A tryptophan on a β-strand near the N-terminus was the landmark of this site on a DUF2188 domain-containing protein from Devosia. The binder was a nanobody, numbered here sequentially along its chain. Nothing below was measured: every structure and every effect on binding is a prediction.

Target sequence: MKTCWFIVIESMGSWWVDCEGKAYGPFEDRDEAQSQARRIAMTYGDGGRRSEVFAPTDQGSHRLIWKGPLPTTSEP

Starting nanobody: QVKLEESGGGLVQAGGSLRLSCAASGRPFSRLDLGWFRQTPGKERELVAAISADDGDTHYADSVKGRFTISRDNAKSTVYLQMNSLKPEDTAVYYCAAADREVGRLYWGPGTQVTVSS

This is the structural model for those sequences.
Amino acid sequence: MKTCWFIVIESMGSWWVDCEGKAYGPFEDRDEAQSQARRIAMTYGDGGRRSEVFAPTDQGSHRLIWKGPLPTTSEP
Amino acid sequence: QVKLEESGGGLVQAGGSLRLSCAASGRPFSRLDLGWFRQTPGKERELVAAISADDGDTHYADSVKGRFTISRDNAKSTVYLQMNSLKPEDTAVYYCAAADREVGRLYWGPGTQVTVSS
């Protein structure tokens, strides 16, 4: 498991970010949810997994809007 | 474009098992990262399980660890979710998802209903 999907989702008039089954939110609009998804994804985990952020398109799919660096082994 | 079609949903009693299938077409299957999400009424869609294209690594939501198994069969262009020890709280519409990093898109299937009765 070398990646972590951050999925920007609209539900019940609010915006959310799902990561590994955990919901972050609510956010009032898509731009805020996308900004927060990137912020959380940049700091997520111990650096052992690459984060990718997907946001919805008008056609029902999601588009990759950000991907983090390839995972590296943390060594002090 | 990736087209996804789920099957295998239905009604099952608590403690039972069910196997979902999702056939993919439109892009080379071996390059796709695959996942299963679920959604209950009044809640946001959540990840259940994912399997990587690169090395077949898997990840599971805490609520299903030890009970559900994701697998893929590249020869059949199909991803599976084996669901064991089902509970009423597993009742949801289950969605197949496929991510193609070459085009930067994540695609969804139309979903299949799973209902677990006590």
């Amino acid at each position: 498991m070398k990646t972590c999907w951050f999925i920007v989702i609209e539900s019940m008039g609010s915006w959310w970010v799902d990561c590994e089954g955990k919901a972050y939110g609510p956010f009032e609009d898509r731009d805020e949810a996308q900004s927060q998804a990137r912020r959380i994804a940049m700091t997520y985990g111990d650096g052992g997994r690459r984060s990718e952020v997907f946001a919805p398109t008008d056609q029902g799919s999601h588009r990759l809007i950000w991907k983090g660096p390839l995972p590296t082994t943390s060594e002090p | 474009q990736v087209k996804l079609e789920e099957s295998g949903g239905g009604l099952v009693q608590a403690g039972g098992s069910l196997r979902l299938s999702c056939a993919a077409s439109g892009r080379p299957f071996s390059r796709l990262d695959l996942g299963w999400f679920r959604q209950t009424p009044g809640k946001e869609r959540e990840l259940v399980a994912a399997i990587s294209a690169d090395d077949g690594d898997t990840h599971y939501a805490d609520s299903v660890k030890g009970r559900f198994t994701i697998s893929r069969d590249n020869a059949k262009s199909t991803v599976y979710l084996q669901m064991n020890s089902l509970k009423p709280e597993d009742t949801a519409v289950y969605y197949c998802a496929a991510a193609d990093r070459e085009v930067g898109r994540l695609y969804w299937g139309p979903g299949t209903q799973v209902t677990v009765s006590s």

That tryptophan, target W5, lay against nanobody residues D33, F37, A99 and L106. CDR2 reached the target's N-terminus, while CDR3 made backbone hydrogen bonds to target H62 and L64. Each candidate was made from the best design so far, the parent, and compared with it.

The first substitution, L106K, replaced a CDR3 leucine that rested on target W5 and F54 and shared a backbone hydrogen bond with H62. It seemed from the prediction that L106K left affinity far lower. No reliable complex emerged, probably because a charged amine is costly to bury between aromatic rings.

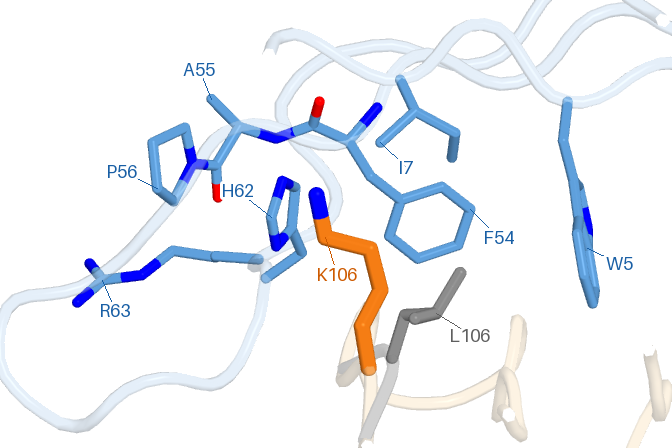
L106K laid onto the parent's pose by target W5 and F54, with the old side chain gray, the new one orange and the target blue. Here and below, any dashes link polar atoms that lie close in one sampled model; some don't hold up in repeat predictions, and the text doesn't count them.

G35R/Y107D changed a CDR1 glycine that grazed target W5 and a CDR3 tyrosine that grazed target S61. The binder bearing them was predicted to stick far worse than the parent. Its placement was uncertain. Arginine may not have fitted the space above the glycine, though either new charge could have been responsible.

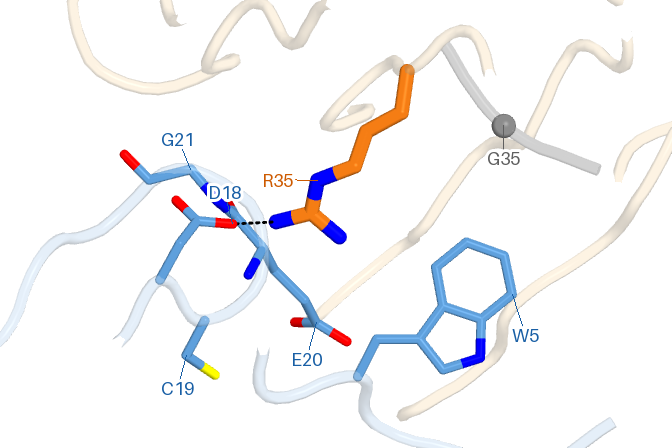
G35R near target W5, D18 and E20.

G35S/Y107F made gentler changes at those two lightly touching positions, adding a small side chain and removing a hydroxyl. This variant's modelled affinity sank far below the parent's, with no dependable binding geometry. Perhaps even serine crowded target W5, but the tyrosine change was not tested separately.

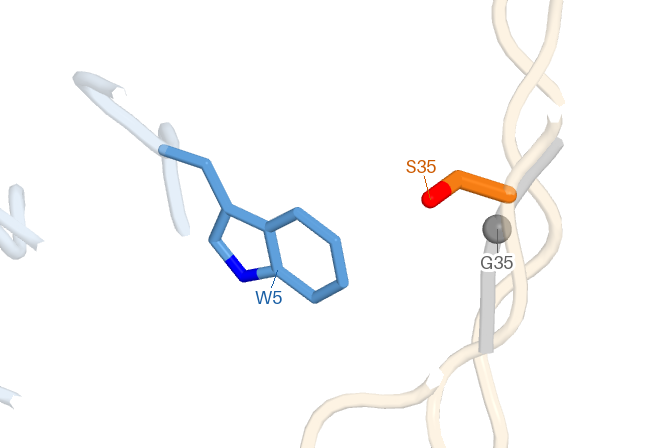
G35S beside target W5.

In D33M/T58F, CDR1 lost an aspartate lying against target W5 and near the like-charged E52, and CDR2 lost a threonine that brushed target M1. The prediction: a much worse binder. The model found no convincing arrangement, so any relief of charge repulsion was apparently outweighed, possibly by added bulk.

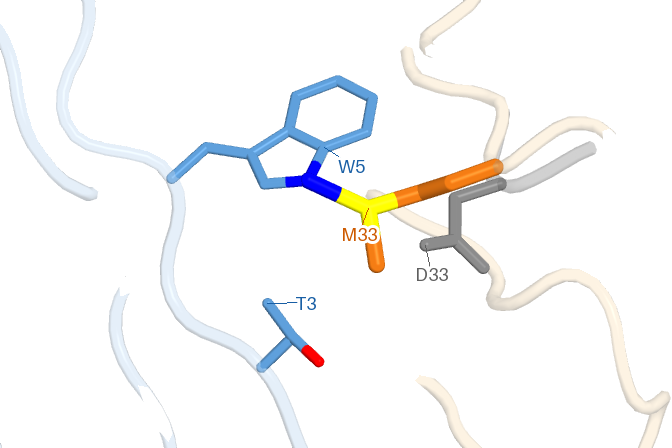
D33M near target T3 and W5.

G35V/L106F enlarged two neighbours of target W5, the glycine at its edge and the leucine that also met F54. With both, the binder was expected to bind far less tightly. It could not be placed with confidence. Both replacements were hydrophobic, which suggested that shape mattered here as well as greasiness.

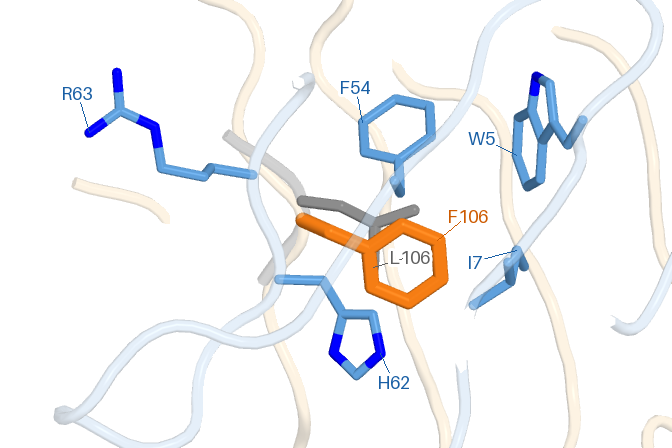
L106F among target W5, I7 and F54.

S52G/R105T altered a CDR2 serine with no lasting target contact and a CDR3 arginine pressed against target R63. It appeared from the model that the pair left affinity higher. The new glycine skimmed target M1, and the threonine lightly met F54, S61 and H62. Separating two positive charges was a plausible reason, although the glycine may have contributed. This candidate became the parent.

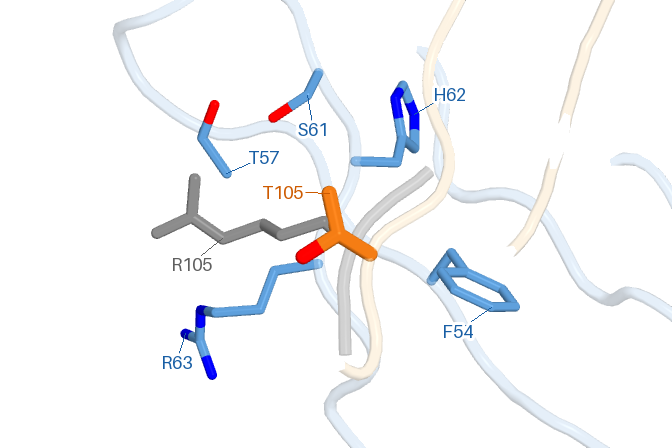
R105T near target S61, H62 and R63.

Next came H59N/G104D. In CDR2, H59 lay against target E20 and hydrogen-bonded to it, while in CDR3, G104 paired with the backbone of target L64. The binder bearing these substitutions was predicted to stick better than the parent. Both hydrogen bonds survived, and the aspartate added packing against L64. That extra surface may have helped, but neither change was isolated. Both were carried forward.

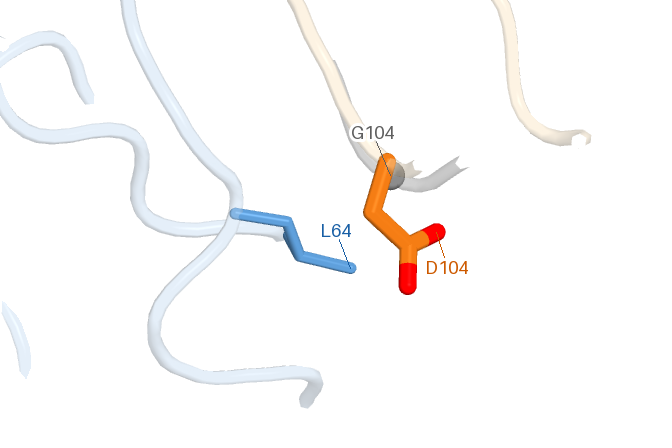
G104D beside target L64.

D33E/D55M lengthened the aspartate on target W5 and replaced a CDR2 aspartate that just reached target M1. The variant's computed affinity fell below the parent's. The glutamate gained a hydrogen bond to W5 but sat near target E52, the methionine found no stable partner, and binder D57 lost contact with target K2. Charge repulsion may have outweighed the new bond.

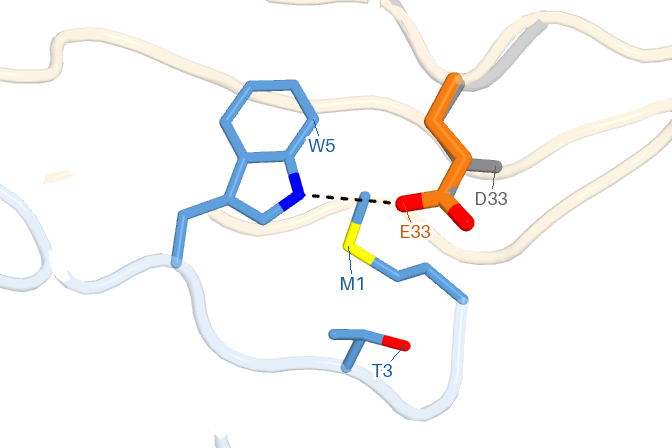
D33E near target M1, T3 and W5.

D33S/L34D shortened the same aspartate on target W5 and put a charge in place of the next residue, which scarcely touched that ring. The modelled result: a far worse binder, with no trustworthy complex. This leucine usually points into a nanobody's core, so aspartate may have disturbed the fold, whatever the serine did.

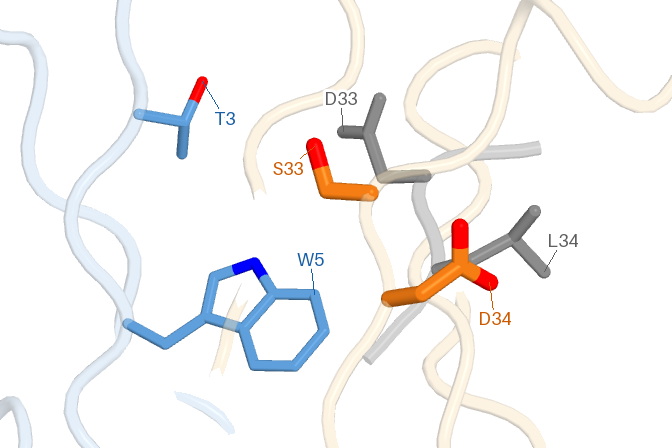
D33S/L34D near target T3 and W5.

L106N exchanged the leucine on target W5 and F54 for a neutral, polar residue of similar size. With L106N, the binder was expected to bind much less tightly. No credible pose remained. Read alongside the lysine, this suggested that losing the hydrophobic fit was damaging even without a charge.

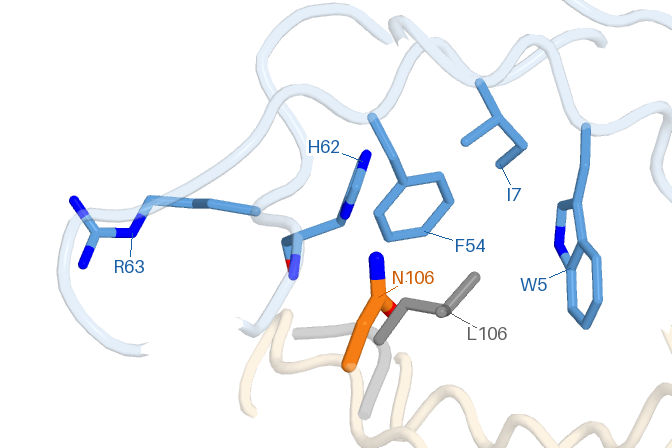
L106N laid onto the parent's pose by target W5, I7 and F54.

D55Y/R101Y replaced the aspartate grazing target M1 and a CDR3 arginine that formed a salt bridge with target E52 while lying near K67. It seemed that the pair left predicted affinity about where it was. Binder Y55 still only grazed M1, whereas Y101 leaned on E52 and hydrogen-bonded to both it and W5. These contacts may have compensated for the salt bridge. The parent was kept.

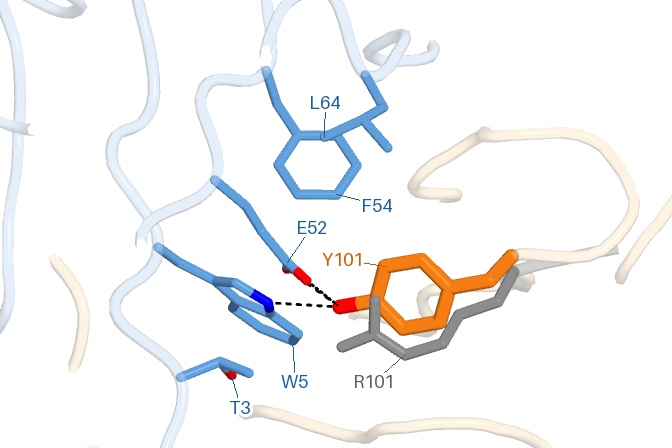
R101Y near target W5, E52 and F54.

T58N changed a CDR2 threonine that had no consistent target contact in this parent. The binder bearing it stuck better than the parent in the prediction. The asparagine itself only brushed target M1, but binder D54 gained packing and a hydrogen bond to the backbone of target K2, and binder G56 paired with the backbone of M1. Binder D57 lost its contact with K2, and N59 its bond to target E20. The benefit was probably indirect, from a resettled loop, and this candidate became the parent.

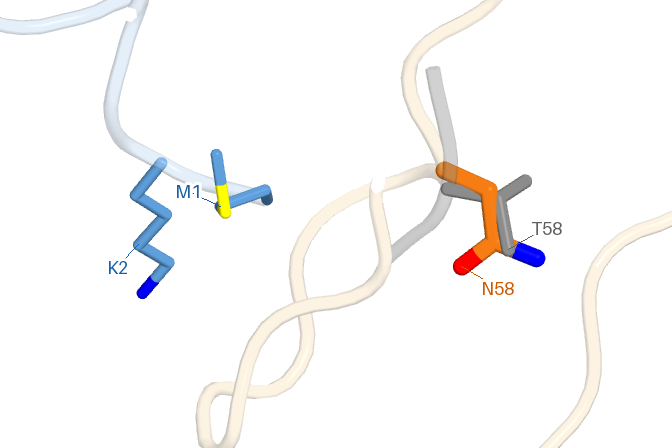
T58N near target M1 and K2.

L106N was then tried in the new parent, where the leucine still covered target W5 and F54. The variant's predicted affinity dropped far below the parent's, again without a reliable complex. The new CDR2 contacts apparently could not make up for a polar group on this aromatic patch.

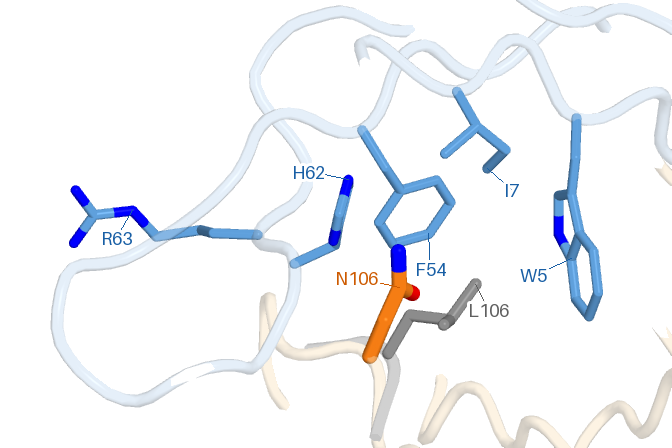
L106N overlaid on the parent's pose near target W5, F54 and H62.

N59H/T105L replaced an asparagine now hydrogen-bonded to target R49 and the backbone of T3, and the threonine lightly touching target F54 and S61 through R63. The computed outcome: a worse binder. Histidine rested on target E20 without either bond, leucine leaned on R63, and binder D54 lost its hold on target M1 and K2. The thinner CDR2 network was a likely cause, though the leucine could have shared in it.

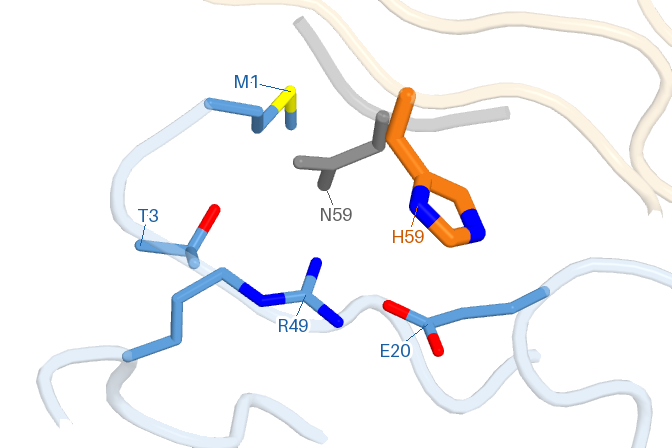
N59H among target M1, T3, E20 and R49.

D104S/T105W changed the aspartate bound to target L64 and that same lightly touching threonine. With these, the binder was expected to bind far less tightly. Serine kept the L64 contacts, and tryptophan spread over target T57, S61, H62 and R63. Across the interface, however, binder D33 and D54 left target M1, and D54 lost its bond to K2. The large ring may have shifted the nanobody, though the lost charge could also have mattered.

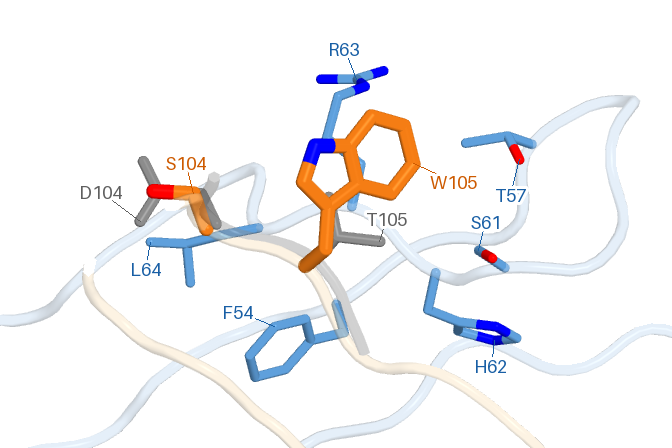
D104S/T105W near target T57, S61, H62, R63 and L64.

D54Y replaced the CDR2 aspartate that lay on target M1 and K2 and hydrogen-bonded to the K2 backbone. It appeared that D54Y left modelled affinity lower. Tyrosine made no persistent contact, and both the salt bridge from binder D55 to K2 and the bond from G56 to M1 disappeared. The short aspartate had probably helped hold its neighbours in place.

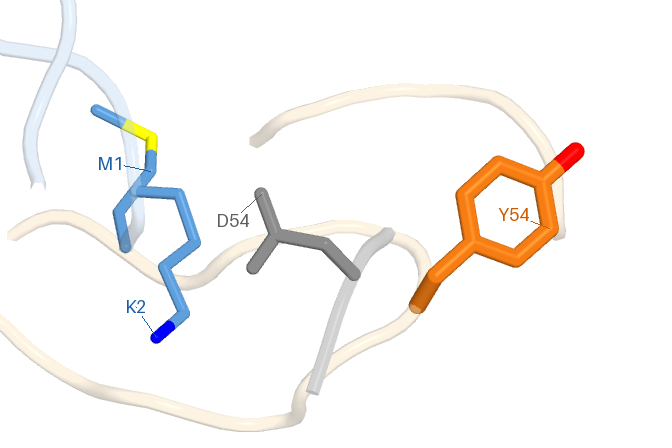
D54Y near target M1 and K2.

L106D put a carboxylate where leucine met target W5 and F54. The binder bearing it was predicted to stick far worse than the parent and had no well-defined placement. As with lysine and asparagine, burying a polar group against the rings was the likely penalty.

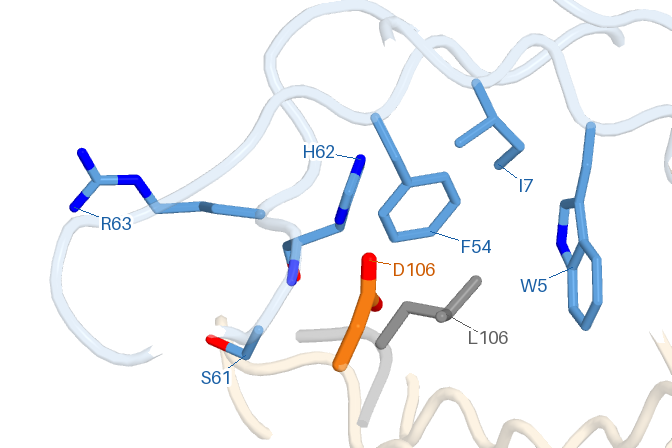
L106D laid onto the parent's pose by target W5, F54 and H62.

The best design overall was therefore the T58N candidate, carrying S52G/T58N/H59N/G104D/R105T. It was predicted to bind far better than the starting nanobody, with a confidently modelled interface.

Final nanobody: QVKLEESGGGLVQAGGSLRLSCAASGRPFSRLDLGWFRQTPGKERELVAAIGADDGDNNYADSVKGRFTISRDNAKSTVYLQMNSLKPEDTAVYYCAAADREVDTLYWGPGTQVTVSS

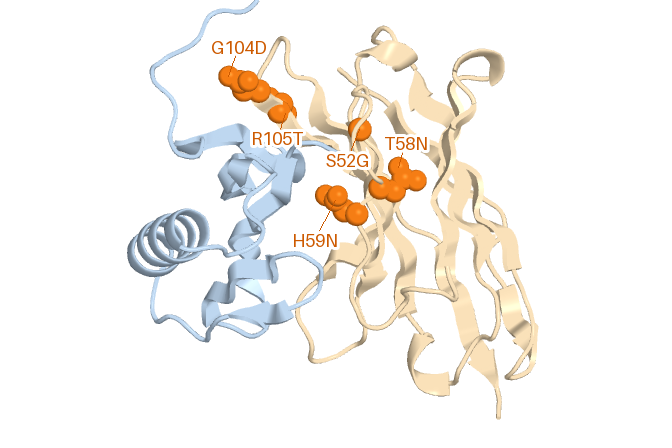
The final complex, with the target pale blue, the binder pale orange and the changed side chains as orange spheres.

The predictions favored hydrophobic cover for target W5, I7 and F54, supplied by binder F37, A99 and above all L106, where polar and charged replacements were heavily penalized. They also favored keeping binder D33 and G35, although these were only changed alongside other residues. Along target H62 to L64, the preferred CDR3 kept its backbone hydrogen bonds, with aspartate at 104, a small neutral residue at 105 and W108 against H62. Opposite target E52, arginine at 101 served, and tyrosine appeared tolerable.

At the target's N-terminus, the predictions favored short acidic and polar CDR2 side chains: binder D54 and D55 facing K2, N58 in support, and N59 bonding to T3 and R49. The features to avoid were polarity at 106, a bulky ring at 54 and, less certainly, any side chain at 35 or a large or positive one at 105.